The chemical problem at this site is to cover a hydrophobic patch between helices and a β-sheet while satisfying an exposed strand's backbone and the polar groups around the rim. The target is a putative DNA-binding transcriptional repressor from Gammaproteobacteria. All structures and outcomes here are computed predictions, not experimental measurements.

Target: MTRVEKTKKTTIYDLAELTGVSASAVSAILNGNWKKRRISAKLAEKVTRIAEEQGYAINRQASLLRSKKSNVIGMIVPKYDNRYFGSIAEKFEEMARARGLLPIITCTRRQPELEIEAARAMLSWQVDWVIATGATQPDKIAQMCQQAGVPTLNLDLPGNTGAVDHF

Starting minibinder: DREAEQLALMLEFIREVAGDDPDDFEFEVEEEPGSDYVEIRIPVNSRFRAQLYFSKELLEALEEQ

Predicted starting complex, target first:
């Protein structure tokens, strides 16, 4: 039996040795939970930089198994070329970035079937929550998400989407 | 517990979309008999409404405070 150095890939324990922090701290940093653990931004940046230099990739599926959340959040918008929806989508991405969340955004072009397909796709990615804005079927989206245990936010203008979609 | 964190993030997002000064809002809570969720309505301002959908378990936990 040949025993040769088998670890060619950098592990989380290798990163812990390189950075001088515990494996738990490295995991919290790479999963975006360092603020909750009172880990400094400077240390988080150091660990992240070293992980990138060593080719360590954060595995979203493995993170889901440990934390029971995907750290992915989803937004469904009817069109991008609209001042209101564009502004909301920009703020959504800014919020996600500030918290280490992966934002996924999709445009339905106000087509109800694309809206349902978007919700189904986001649920297949196990998103932590879904935002719909300007939705034509917000109650249907909410029902689909709640059946999957995914919290939902509907953000809309006063009135019915068909009646208040200004045009 | 994790759902409560998600609610807090959603509320923070609503405040950011409202443009800094959401009014004091009445939270309207609707519970449908036989359903597993509750709808919380927030009339954010004259341009936006927010509807949040969470489990009944979360609502009950918040009310025990």

Positions up to 65 below belong to the binder, and all higher numbers to the target. Initially, the binder's first helix lays M10, F13, I14 and V17 across the patch, while its third strand pairs with the target backbone at T152, N154 and D156. Each variant is built on and compared with the reference, the best design so far.

M10S+Y53M is expected to make little difference. S10 gives up the methionine's contacts with W129 and P151 through L153, and M53 only grazes A142, Q146 and T152. The pose shifts and Q51 gains a hydrogen bond to D139, which may offset those losses.

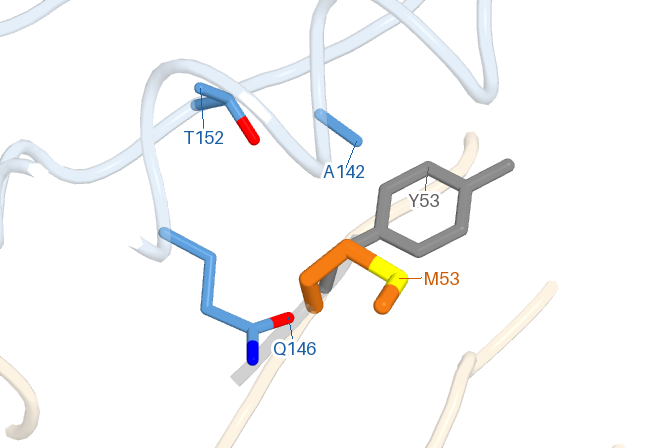
Y53M near target A142, Q146 and T152, with the old binder laid onto the new pose (old side chain gray, new orange, target blue). Only one of the repeated predictions is pictured each time, with dashes for its possible hydrogen bonds; a bond that most other predictions lack is treated as absent in the text.

L9E+E16Q+V17E+L52F is expected to hurt, and the model cannot place it reliably. In the reference, L9 lies against R99, V17 against I88 and L155, and L52 against L153, while E16 is peripheral. Putting carboxylates on the helix's hydrophobic face is a plausible cause.

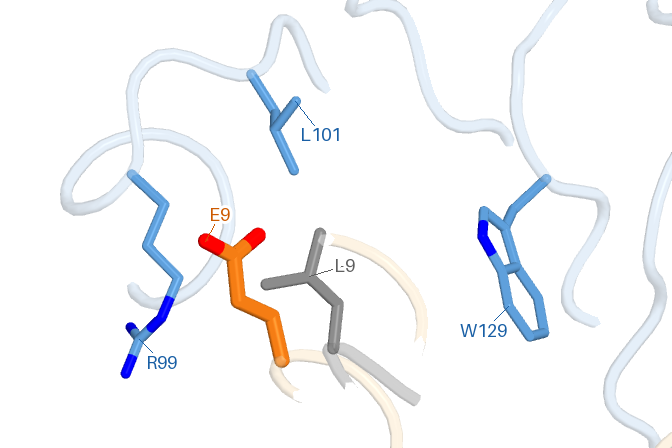
L9E beside target R99, L101 and W129.

A8R+Y53R is expected to help greatly and becomes the reference. R53 keeps the backbone pairing with T152 and the contact with A142, and hydrogen-bonds to Q146, which the tyrosine only leaned on. A long side chain with a polar tip seems to suit this rim. R8 makes no lasting contact, though an indirect contribution is possible. Along the helix, E3 now meets K69, Q6 bonds to D128 and L7 reaches W129, while M10 leaves P151 through L153.

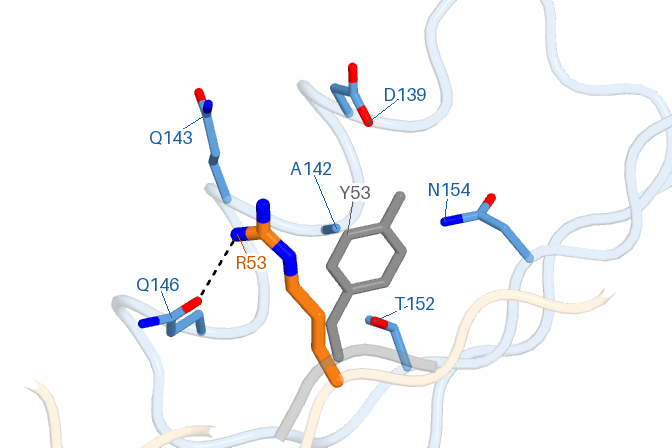
Y53R among target D139, A142, Q146 and T152.

With L9Q+R47K, the substitutions are expected to hurt badly. Q9 trades leucine's contact with M95 for a hydrogen bond to W129, and K47 loses the arginine's contact with Y84. The newly gained contacts of E3 and L7 also disappear. The added hydrogen bond may be poor compensation for lost hydrophobic cover.

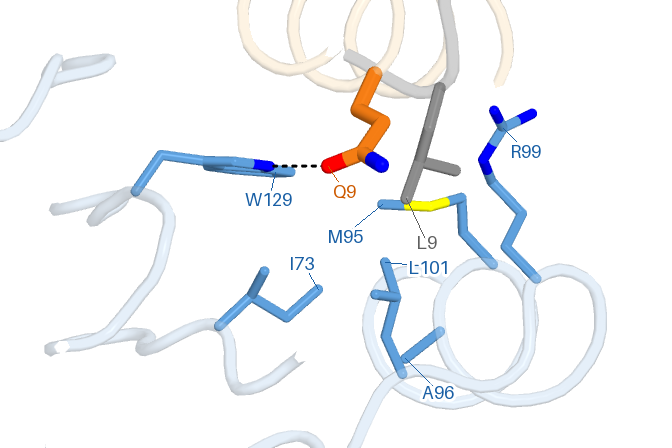
L9Q among target M95, R99 and W129.

L7M+L9Q+R47G+L52G is also expected to hurt a great deal. Q9 again bonds to W129, this time retaining M95, but M7 leaves W129 and G47 leaves Y84. G52 removes the side chain that covered W129 and L153, and glycine may also loosen the pairing strand.

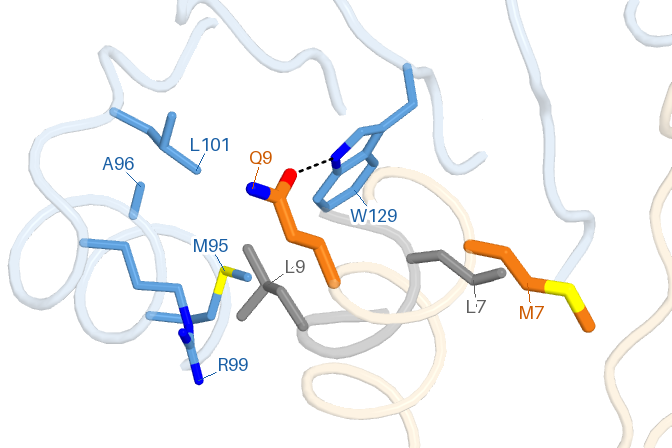
L9Q and L7M near target M95, R99 and W129.

The combination L7F+E12K+Y37F+A50L is expected to hurt severely, leaving no dependable binding mode. K12 puts a positive charge where E12 paired with R99, and F37 lacks the hydroxyl that offers tyrosine a bond to the G149 backbone. F7 and L50 add bulk near W129 and the target strand. Any of these could contribute.

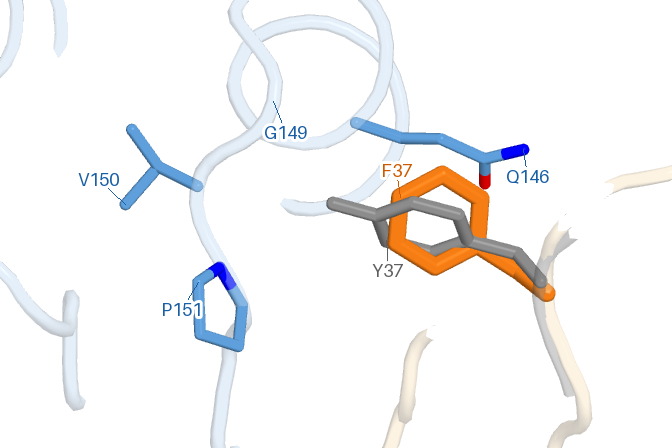
Y37F near target Q146, G149 and P151, with the variant laid onto the earlier pose.

Q6S+L9P+E12N+F13H is expected to hurt heavily, again without a trustworthy pose. The substitutions shorten the partner of D128, neutralize the partner of R99, and put a polar ring where F13 nestles among M75, F92, M95 and I131. Proline at position 9 probably disrupts the helix too.

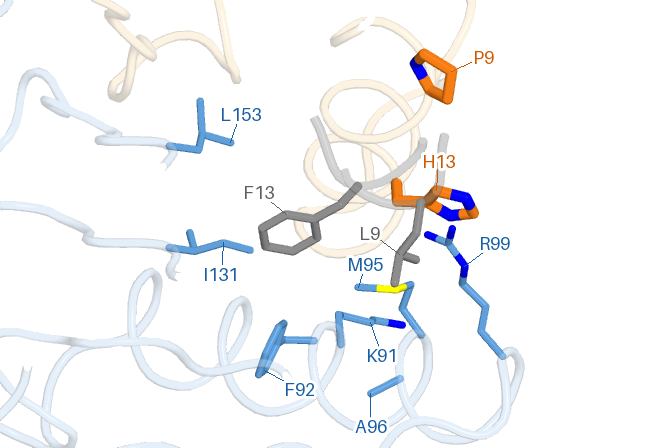
F13H and L9P near target F92, M95, R99 and I131.

For L52Y+R53T, the change is expected to hurt considerably, and the placement is uncertain. Tyrosine may be too bulky for leucine's seat between W129 and L153, while threonine is probably too short to reproduce the arginine's bond to Q146.

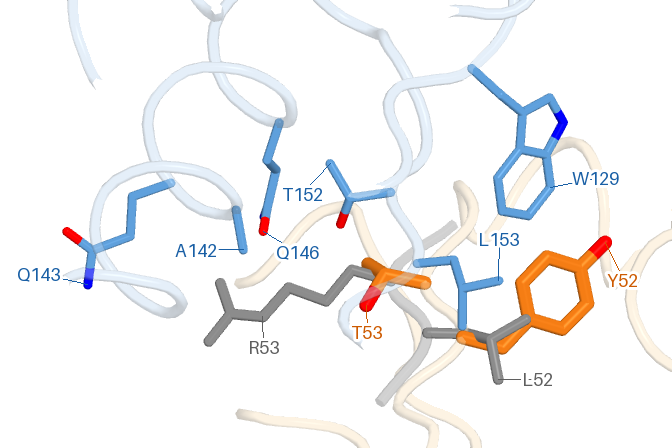
R53T and L52Y near target W129, Q146 and L153, with the variant laid onto the earlier pose.

M10Y+E16Y is expected to hurt sharply and yields no convincing complex. M10 now fits against I73, W129 and I131, and E16 rests on M95. Since serine was tolerated at position 10 in the starting design, crowding by a rigid ring seems likelier than a strict need for methionine, although Y16 could also be responsible.

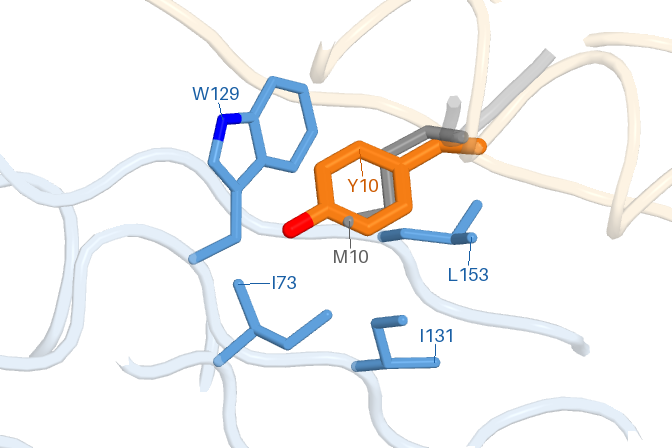
M10Y among target I73, W129, I131 and L153.

E12L+E16K is expected to neither help nor hurt. L12 forfeits the salt bridge to R99, while K16 still lies against M95. Q51 gains hydrogen bonds to N154 and D156, but R47 and F48 lose Y84 and I88. The salt bridge thus appears dispensable, at least in this combination.

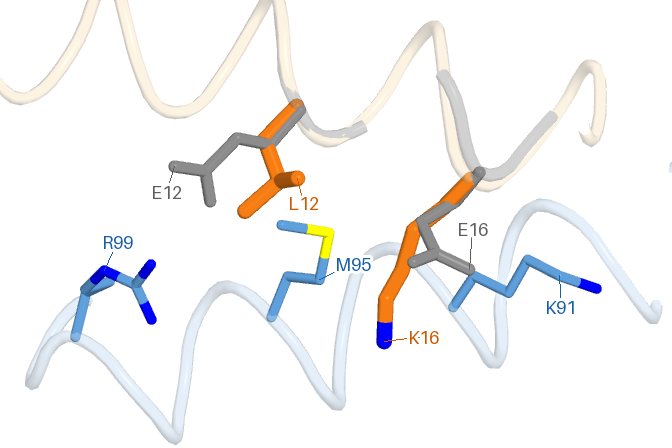
E16K and E12L near target K91, M95 and R99.

Y37W+R47D is expected to help, and both substitutions carry forward. On the binder's second strand, tryptophan gives up tyrosine's hydrogen bond to G149 but spreads across Q146, G149, V150 and P151, suggesting that this loop suits a broad, flat ring. D47 leaves Y84 and only brushes D156 through P158. M10 also regains L153, and Q51 bonds to N154.

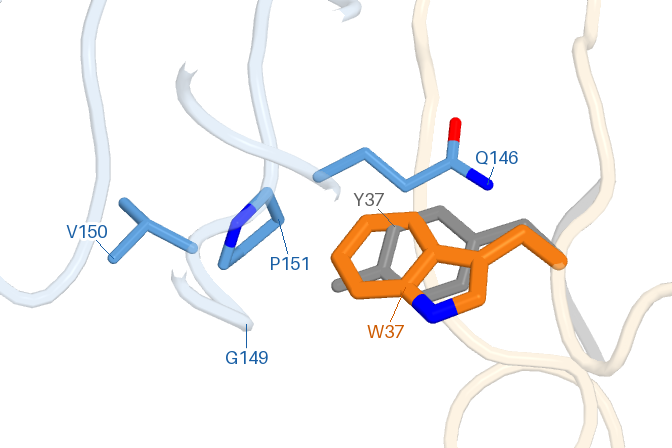
Y37W with target Q146, G149, V150 and P151.

W37L+S46F is expected to hurt substantially. Of the tryptophan's partners, L37 retains only Q146, and F46 finds no steady partner where serine grazed P158. The pose shifts, and although F54 picks up P151, that apparently cannot replace the indole's coverage.

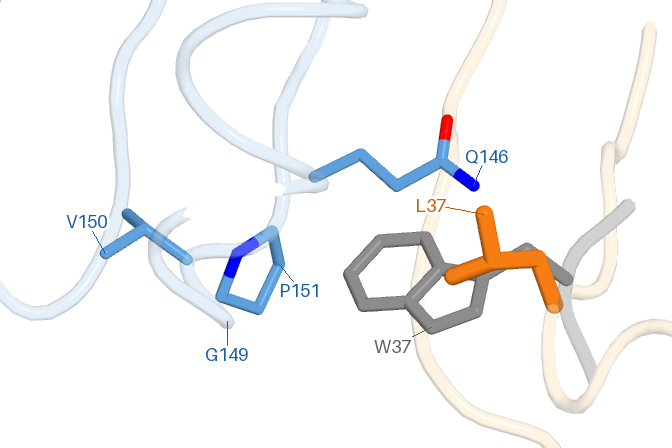
W37L with target Q146, G149, V150 and P151.

As a set, L9F+E12D+E30R+F48M is expected to help and becomes the reference. F9 keeps M95 and R99 and extends to F92, A96 and L101, apparently filling hydrophobic space that leucine left open. D12 preserves the salt bridge to R99, and M48 settles against L157, where phenylalanine had only glancing contacts nearby. R30 stays clear of the target, and F13 loses L155. F9 is an attractive explanation, but its effect is not isolated.

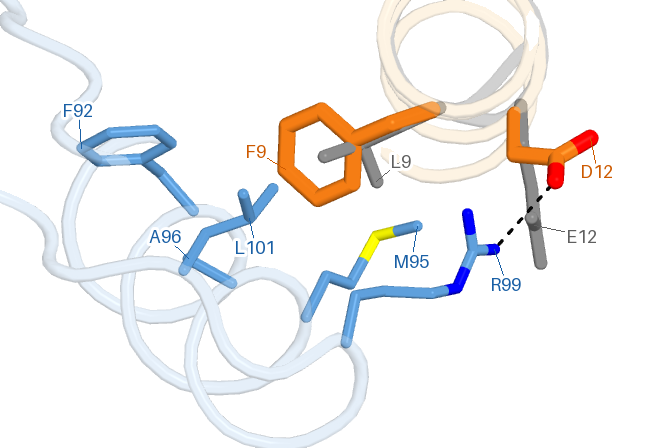
L9F and E12D near target F92, M95, A96, R99 and L101.

No real change is expected from S35T+Q51Y. T35, like serine, hardly reaches Q146. Y51 loses the side-chain hydrogen bond to N154 but keeps the backbone one, while E3 gains a salt bridge to K69 and E32 a bond to Q146. The backbone may matter more than the side chain at position 51.

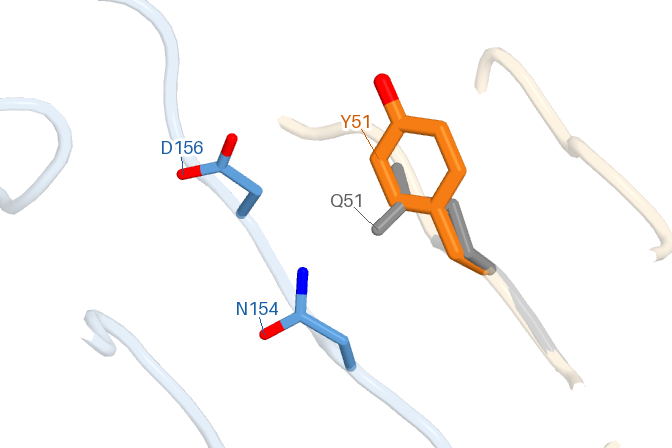
Q51Y near target N154 and D156, with the old binder laid onto the new pose.

I14K+Q51N is expected to hurt markedly, and no reliable pose emerges. Lysine brings charge to the spot where I14 covers L153, and asparagine shortens the side chain that bonded to N154. Because position 51 tolerated tyrosine, K14 is the stronger suspect, though asparagine is also a poor strand former.

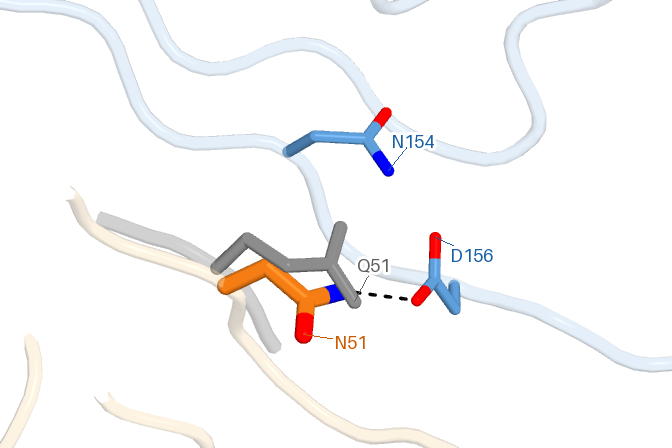
Q51N near target N154 and D156.

The pair F13L+R49F is expected to hurt. L13 still touches F92 and M95 but no longer reaches M75, K91, I131 or L153, so it probably underfills the pocket. F49 maintains the backbone pairing with D156 but loses the arginine's salt bridge to it, and the pose shifts.

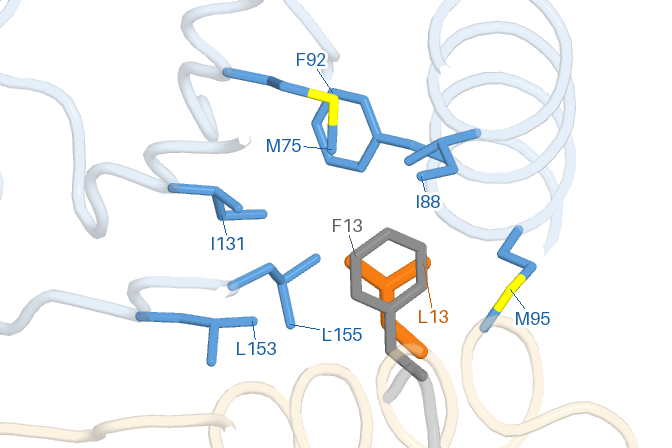
F13L among target M75, F92, M95, I131 and L153.

I14W+W37R+D47H+R53Y is expected to hurt drastically, with the binder's position left unresolved. W14 adds bulk over L153, R37 removes the ring covering the G149 to P151 loop, and Y53 cannot form the salt bridge that R53 now makes with D139. Position 47 had little contact to lose.

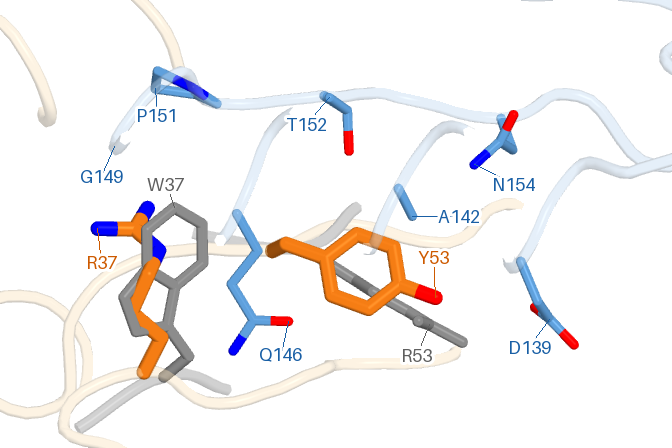
R53Y and W37R near target D139, Q146, G149 and P151.

With D12S+W37Q, the result is expected to hurt a lot. S12 loses the salt bridge to R99, and Q37, like leucine before it, holds only Q146. Since losing that salt bridge was tolerated earlier, the uncovered loop is the likelier cause.

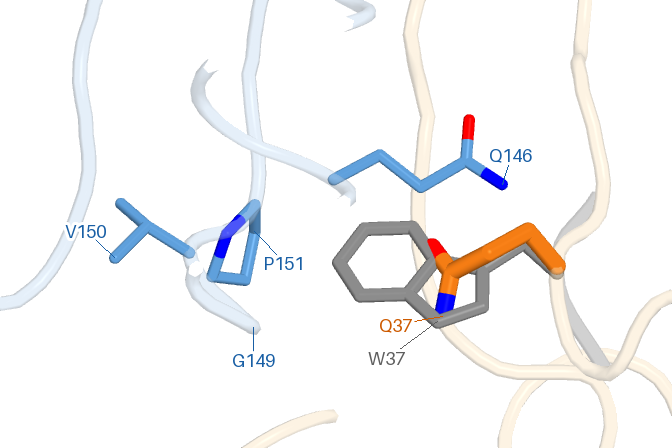
W37Q with target Q146, G149, V150 and P151.

F13Q+A50V is expected to hurt greatly. Q13 keeps only F92 and M95 and brings an amide into a largely nonpolar pocket. V50 gains contact with L153 and L155, which alanine scarcely reached, but this apparently does not make up for the missing ring.

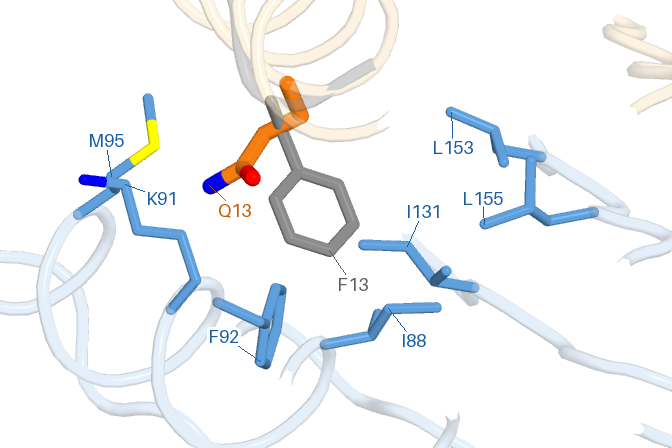
F13Q among target F92, M95, I131 and L153.

The best design overall is A8R+L9F+E12D+E30R+Y37W+R47D+F48M+Y53R. Its predicted binding is far better than that of the start, and its interface is modelled with confidence.

Final sequence: DREAEQLRFMLDFIREVAGDDPDDFEFEVREEPGSDWVEIRIPVNSDMRAQLRFSKELLEALEEQ

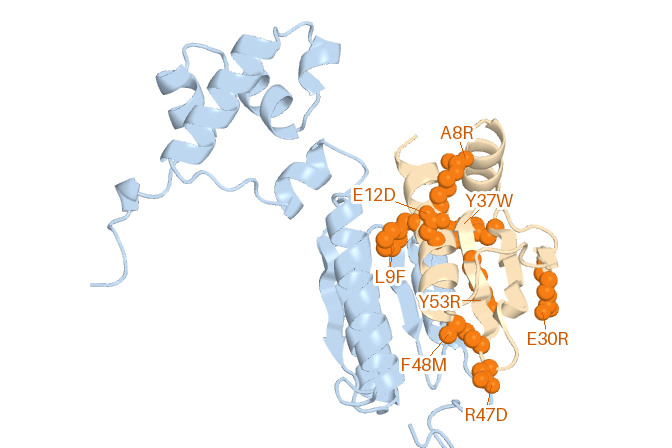
The final complex, with the target pale blue, the binder pale orange and side chains that differ from the start as orange spheres.

For this target, the predictions favor a helix with a hydrophobic face: phenylalanine at 13 among M75, F92, M95 and I131, phenylalanine at 9 reaching A96 and L101, and aliphatic side chains at 7, 10, 14 and 17. They also favor a strand that pairs with the target backbone through positions 49, 51 and 53, with leucine at 52 over W129 and L153, and a neighboring tryptophan at 37 covering Q146 and G149 through P151.

At the rim, the favored design places arginine at 53 near D139, arginine at 49 against D156 and an acid at 12 facing R99. That last pairing looks optional, as does the side-chain hydrogen bond at 51.

The predictions argue against polar or charged residues at 9, 13, 14 and 17, smaller side chains at 13 and 37, aromatic bulk at 10, 14 and 52, and proline or glycine within the binding helix or strand. Every variant changes several residues at once, so these preferences are inferences, best supported where they recur, as at 9, 13, 37 and 52.